Engineer: The surface this antibody Fv covers is a patch of strands and loops, dotted with lysines and aromatic rings, on a TfoX/Sxy family protein from Gammaproteobacteria.

The target sequence is MTKPVSDYILYLVELLGCVGAVKVKSMFGDYGVYAQGVMFALIHQDILYLKVNADTIMDFTQKGLLPFSYQKQGKTYRIHYYQCPEEALEDEDMMRIWAVNAYKVALTAHSLKSMSSFDDSC

The starting heavy (HC) and light (LC) variable domains are VH: EVQLQESGPGLAKPSQTLSLTCSVTGSSETLEYWNWIRKFPGNKLEYMGYISYTGGTQYNPSLKSQISITRDTSKNHYYLQLNSVTTEDTATYYCARMTIDDRTMSVWGTGTTVTVSS VL: DIVLTQSPASLPVSLGQRATISCRASKSLAEYMVDDLHWYQQKPGQPPKPLIYLAKYLHSGVPARFSGSGSGTDFTLNIHPVEEEDAATYYCQHNLGDSMTFGGGTKLEIK

Predicted starting complex, target first:
Amino acid sequence: MTKPVSDYILYLVELLGCVGAVKVKSMFGDYGVYAQGVMFALIHQDILYLKVNADTIMDFTQKGLLPFSYQKQGKTYRIHYYQCPEEALEDEDMMRIWAVNAYKVALTAHSLKSMSSFDDSC
Amino acid sequence: EVQLQESGPGLAKPSQTLSLTCSVTGSSETLEYWNWIRKFPGNKLEYMGYISYTGGTQYNPSLKSQISITRDTSKNHYYLQLNSVTTEDTATYYCARMTIDDRTMSVWGTGTTVTVSS
Amino acid sequence: DIVLTQSPASLPVSLGQRATISCRASKSLAEYMVDDLHWYQQKPGQPPKPLIYLAKYLHSGVPARFSGSGSGTDFTLNIHPVEEEDAATYYCQHNLGDSMTFGGGTKLEIK
């Protein structure tokens, strides 16, 4: 049996609901956040990270937001998920701007042959 | 572009320790989980366990007393050790990569067959 | 652990027809509105490769004649129309929480 998600994770999912029917799935001690089968965010130790690419990464680095990173044999590896800005964590309208952008980044990176197009009417 | 290749002894005797290597080439900018799966004669698949990007492991409970998964990140190698094998451990052994943003094992090695017989 | 039961074990089918493969889970595979059920194809001499993830989404490069459906405990893989290259063994698989298991497999044979 999977353990229950925390109240904070439930809050994050409700806040991300503007992207569409958002679903959360545990992944080996982390949580993946999906819309229409595409992962656009992850939660690690109650920190929300949003998918980025070369076109959007500056929006995060300009705010001093950090990538998810880990150490492997003395080297630091960074992945294309950056901390969600606090303004988005506190405001559904602001989260919509950041989360929809992250979802569009994820769609571009992912094959859509098996999925319906995302509806921007959120 | 990430490629995996298993290597192992081909033959083992009952009661020996089976040691297999997954050699990985290429890289990606994502969190990786390295899995071991085996296919028995008769085409049944059994998930054996994983080692994560942190070095943490999780094993199939039916194998927990026998199995060890380790890594050497400098060589980009992942190891499976299975103690006290029997003829029931005869199988084709695969390593497979899963990433944080892919819920499936989408990159597999070609497999290495191990026959356990006296 | 969760047991995945596939049926049928062997499925002979004619070219152009529909193949329907069932996977039943001993417990619900839903976790927070997501069904953790995936489908793999394995052709002779090749490793398995993913077809369908999260019950219904096609993996990149998978032809549209493959589809997945179902929820909770009952899941179906459909292939229509069946083509020669679809001769393979098909497995359902879950990774709910940190637990992973495979179904027993369904061998699809072209008559």

Analyst: Every structure and outcome here comes from a predictive model, with no binding measured. Numbering is sequential along each chain. Initially, HC covers target Met27, Phe28, Asp30 and Tyr70, while LC lies along Lys23 to Ser26 and reaches Gly37.

Engineer: LC Tyr32, in CDR-L1, rests against target Val5 and Val24. What does Tyr32Phe do?

Analyst: It scores level with the start, which remains the current lead. Phenylalanine keeps those contacts and adds target Leu10, so the hydroxyl seems dispensable at this stage.

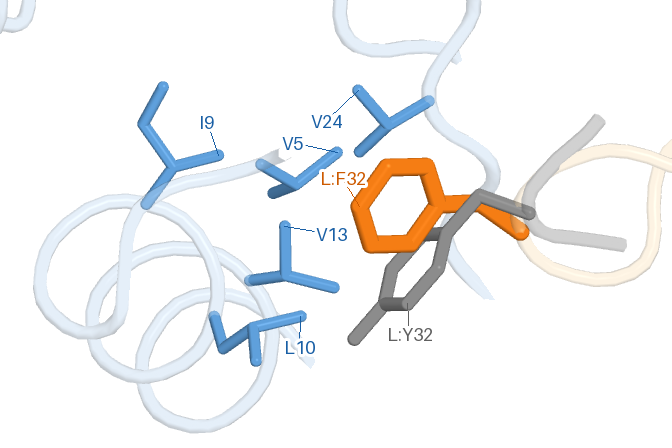
LC Tyr32Phe near target Val5, Leu10 and Val24, with the old side chain gray, the new one orange and target residues blue. Dashes in these pictures mark polar contacts in a single prediction; some don't hold up in repeat predictions, and the text doesn't count them.

Engineer: HC Asp101, in CDR-H3, forms a salt bridge with target Lys51 and touches Tyr81. What about Asp101Glu?

Analyst: This design is predicted to bind more tightly and becomes the current lead. Glutamate keeps both interactions, adds a hydrogen bond to target Tyr81 and meets Met39. The extra methylene probably lets the carboxylate reach both polar partners.

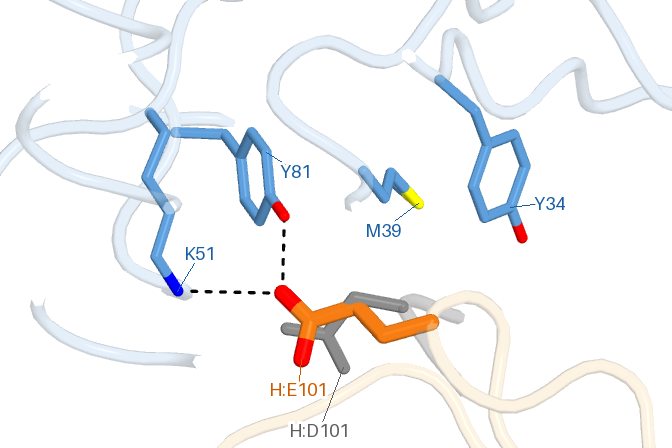
HC Asp101Glu with target Met39, Lys51 and Tyr81.

Engineer: Next door, HC Ile100 contacts target Met27 and Met39, and its backbone hydrogen-bonds to Tyr34. How does Ile100Phe fare?

Analyst: It scores below the current lead and is dropped. The ring additionally reaches target Asp30, Tyr31 and Gly32, but the backbone bond disappears, and HC Tyr33 leaves target Met27. In this loop as it stands, the bulk may displace useful contacts.

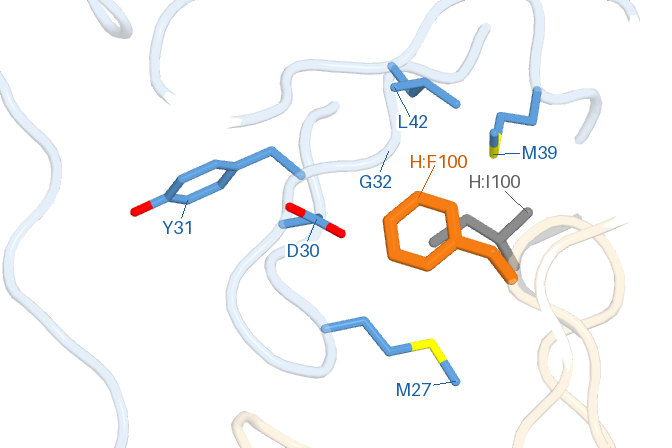
HC Ile100Phe among target Met27, Asp30, Tyr31, Gly32 and Met39.

Engineer: LC Gly97, in CDR-L3, has no consistent contact with the target. What happens with Gly97Lys?

Analyst: The calculation shows no real preference, so glycine stays. Lysine lies against target Met1 and Thr2, but touching the chain's tip this way apparently adds little.

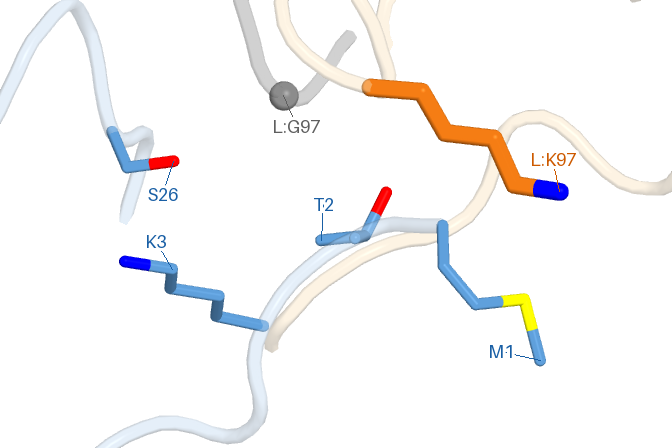
LC Gly97Lys beside target Met1 and Thr2.

Engineer: LC Asp36, in CDR-L1, makes a salt bridge with target Lys25. And Asp36Gln?

Analyst: The mutation is computed to be unfavorable and is not kept. Glutamine still hydrogen-bonds to target Lys25, but a neutral amide likely cannot replace the charge attraction. HC Arg103 also loses contact with target Tyr34.

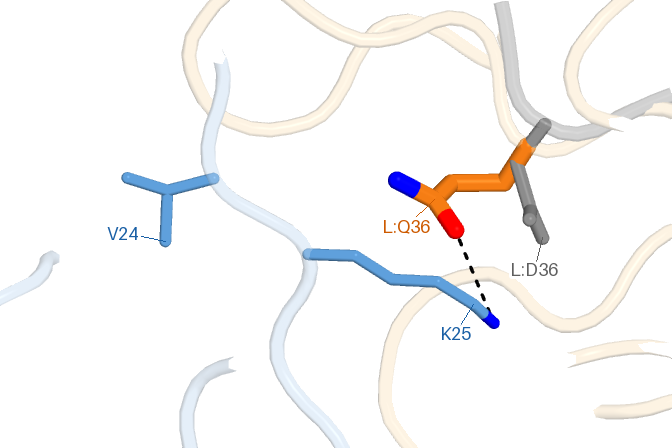
LC Asp36Gln beside target Val24 and Lys25.

Engineer: Back at LC Gly97, which sits clear of the target, what does Gly97Glu give?

Analyst: Predicted binding is essentially unchanged, and the current lead stands. Glutamate touches target Thr2. With either charge giving the same result, this position seems tolerant.

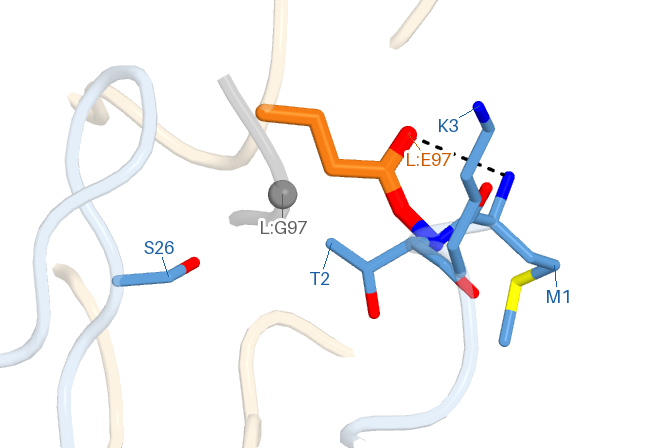
LC Gly97Glu near target Met1, Thr2 and Lys3.

Engineer: Consider HC Tyr50Phe + Ile100Val + Asp102Tyr. Tyr50, in CDR-H2, leans on target Phe28, Ile100 on Met27 and Met39, and Asp102 pairs with Lys113.

Analyst: That design is less likely to bind, by the model, and is set aside. HC Phe50 and Val100 preserve the old contacts, while Tyr102 trades its salt bridge for contact with target His110. HC Glu101 also loses target Lys51 and Tyr81. The broken charge pairs are a plausible cause, though no mutation is isolated.

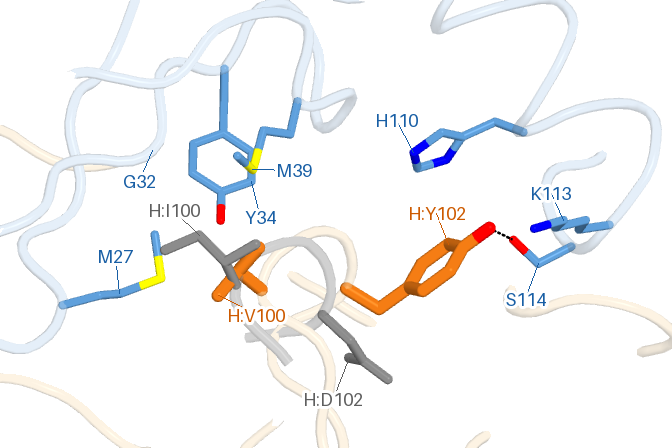
HC Ile100Val + Asp102Tyr with target Met27, Met39, His110 and Lys113.

Engineer: HC Tyr33, in CDR-H1, touches target Met27 and hydrogen-bonds to Asp30. What follows from Tyr33Phe?

Analyst: It is predicted to bind more weakly, so tyrosine stays. The ring now contacts target Phe28 instead. Without a hydroxyl it cannot bond to Asp30, which probably explains the cost.

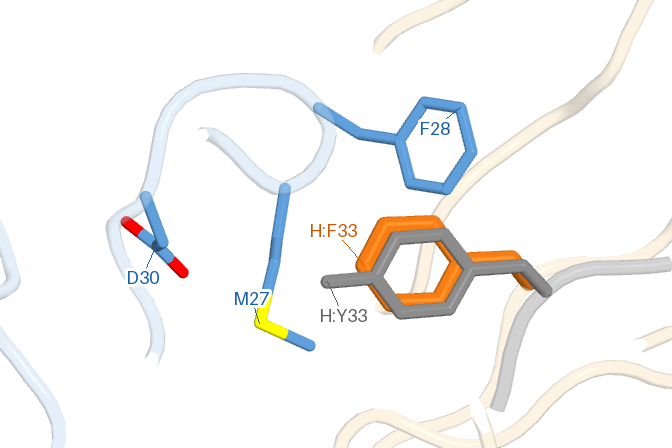
HC Tyr33Phe with target Met27, Phe28 and Asp30.

Engineer: Take HC Tyr50Leu + Tyr53Arg with LC Tyr53Phe. HC Tyr50 meets target Phe28, and HC Tyr53 bonds to Asp30 while lying against Phe68 and Tyr70. LC Tyr53, in the framework, bonds to the target's Gly37 backbone.

Analyst: The calculation disfavors the combination, leaving the current lead in place. HC Leu50 still meets target Phe28, and HC Arg53 forms a salt bridge with Asp30 while retaining its aromatic neighbors. LC Phe53 only grazes target Gly37. The lost hydrogen bond or the two lost HC rings could be responsible.

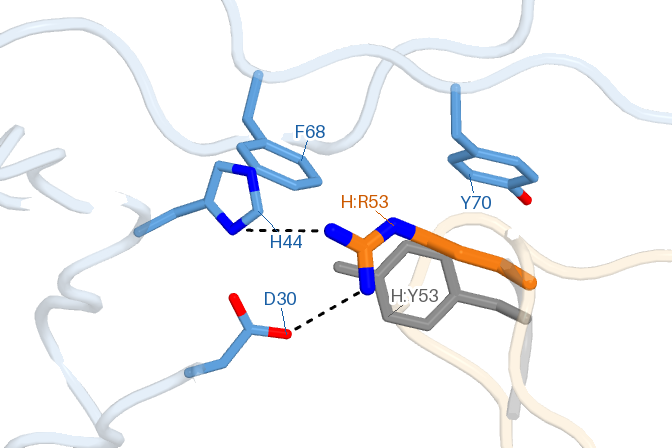
HC Tyr53Arg with target Asp30, Phe68 and Tyr70.

Engineer: LC Asp36 is still paired with target Lys25. What about Asp36Lys?

Analyst: It scores far below the current lead and is discarded. The model cannot place the antibody reliably, so there are no new contacts to interpret. Repulsion from target Lys25 is the likely reason: removing the negative charge hurts, and reversing it hurts much more.

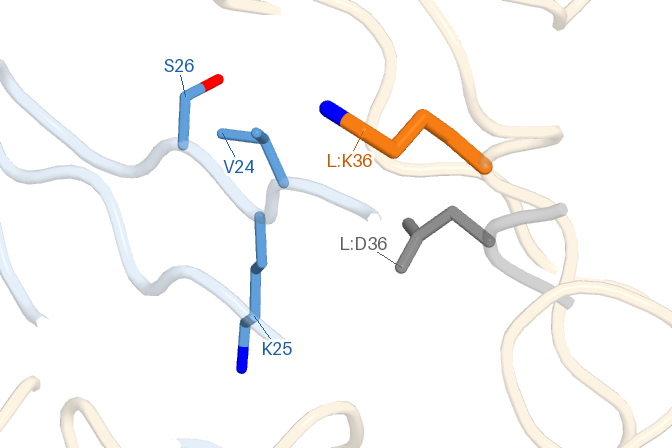
LC Asp36Lys near target Val24, Lys25 and Ser26.

Engineer: How about HC Thr54Gln + Gly56Leu with LC Leu58Ile? The two CDR-H2 residues just brush target Phe28, and LC Leu58, in CDR-L2, makes no lasting contact.

Analyst: The design scores about the same and is not carried forward. HC Gln54 skims target His44, while HC Leu56 and LC Ile58 stay unengaged. These positions are probably too peripheral to matter much.

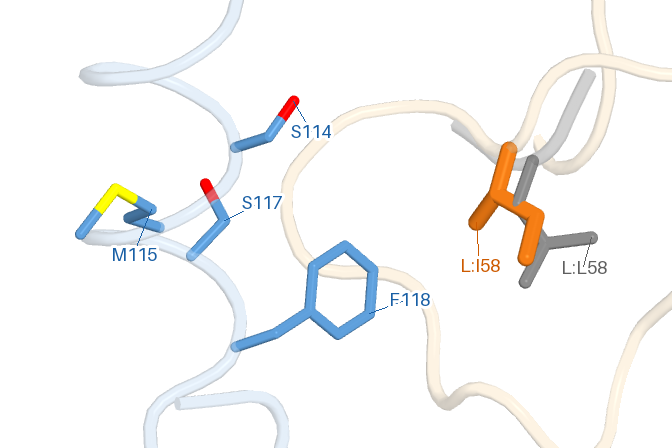
LC Leu58Ile with target Ser114, Met115, Ser117 and Phe118.

Engineer: What of HC Glu101Leu with LC Glu31Asp + Asp36Tyr? HC Glu101 engages target Lys51, Tyr81 and Met39, and both CDR-L1 acids form salt bridges with Lys25.

Analyst: This is computed to be strongly unfavorable and is dropped. No dependable binding arrangement emerges. Removing acids opposite both target Lys51 and Lys25 is a likely cause, though the individual shares are unknown.

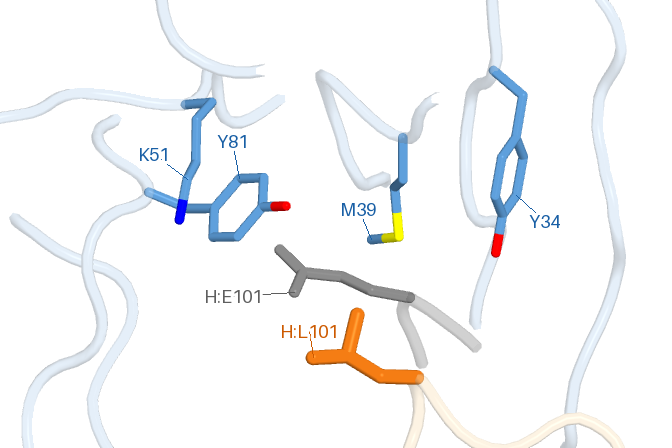
HC Glu101Leu with target Met39, Lys51 and Tyr81.

Engineer: Consider HC Ile100Phe + Arg103Asp with LC Met33Tyr. HC Ile100 contacts target Met27, Met39 and Tyr34. HC Arg103 touches target Met27 and Tyr34, bonds to the Ser26 backbone and sits close to the like-charged Lys25. LC Met33, in CDR-L1, only brushes target Lys23.

Analyst: The calculation favors this design, making it the current lead. The antibody shifts position. HC Asp103 forms a salt bridge with target Lys25 and hydrogen-bonds to Tyr34, while HC Phe100 extends to target Leu42. LC Tyr33 lies against target Thr2 and Val24 and bonds to the Lys3 backbone. LC Tyr32 and Val34 gain backbone-to-backbone bonds with target Val24, although LC Glu31 loses its salt bridge.

Turning repulsion into attraction at target Lys25 plausibly helps, but no mutation can take sole credit. Since Ile100Phe is disfavored alone, either its companions accommodate the ring or they outweigh its cost.

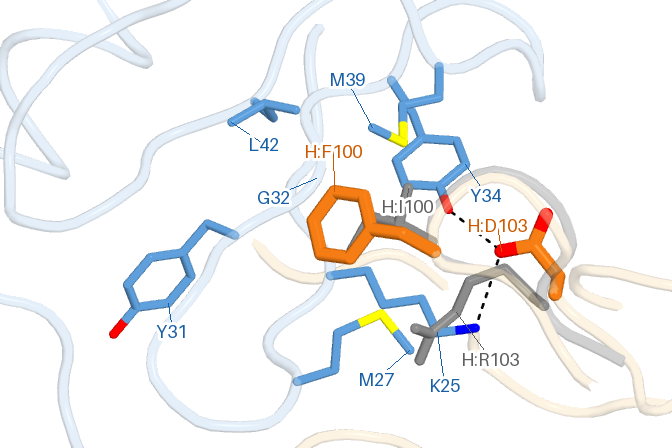
HC Ile100Phe + Arg103Asp with target Lys25, Met27, Tyr34, Met39 and Leu42.

Engineer: LC Leu96, in CDR-L3, touches target Thr2, Lys25 and Ser26. What does Leu96Glu do?

Analyst: Tighter binding is predicted, and the mutation is kept. Glutamate hydrogen-bonds to target Thr2, with no salt bridge to Lys25. LC Tyr32 gains a bond to the target's Val5 backbone, and LC Tyr33 now touches Val5. A polar partner for Thr2 may help settle the target's N-terminus against the light chain.

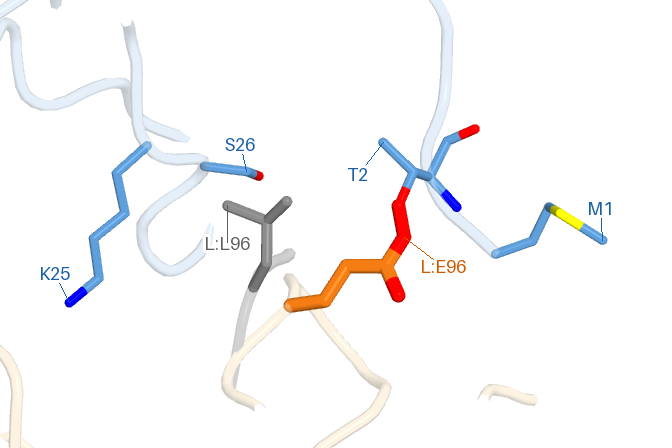
LC Leu96Glu with target Thr2, Lys25 and Ser26.

Engineer: Which design comes out best overall?

Analyst: That one, carrying HC Ile100Phe + Asp101Glu + Arg103Asp and LC Met33Tyr + Leu96Glu. It scores far above the start, and the model is confident in its interface.

Its sequences are VH: EVQLQESGPGLAKPSQTLSLTCSVTGSSETLEYWNWIRKFPGNKLEYMGYISYTGGTQYNPSLKSQISITRDTSKNHYYLQLNSVTTEDTATYYCARMTFEDDTMSVWGTGTTVTVSS VL: DIVLTQSPASLPVSLGQRATISCRASKSLAEYYVDDLHWYQQKPGQPPKPLIYLAKYLHSGVPARFSGSGSGTDFTLNIHPVEEEDAATYYCQHNEGDSMTFGGGTKLEIK

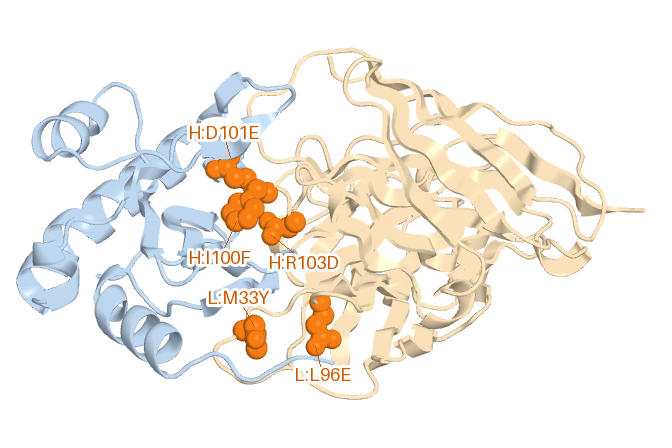
The final complex, with the target pale blue, the antibody pale orange and the side chains that differ from the start as orange spheres.

Engineer: So what does this target want from a binder?

Analyst: The predictions chiefly favor acids facing its lysines: LC Asp36 and, as part of a combination, HC Asp103 at target Lys25, and glutamate over aspartate at HC position 101 for target Lys51 and Tyr81. They also favor LC Glu96 at target Thr2, and tyrosine over phenylalanine at HC position 33, although its bond to target Asp30 is absent from the final model.

Around those, HC Tyr33, HC Tyr50 and LC Met100 cover target Phe28, HC Leu31 and Tyr53 meet target Tyr70, and LC Tyr32 and Tyr33 follow target Val5 and Val24. HC Phe100 lies against target Met27 and Met39, but is favored only alongside its companion mutations.

By the model, avoid neutralizing or reversing the acids at those lysines, and expect little from peripheral changes such as charges at LC Gly97.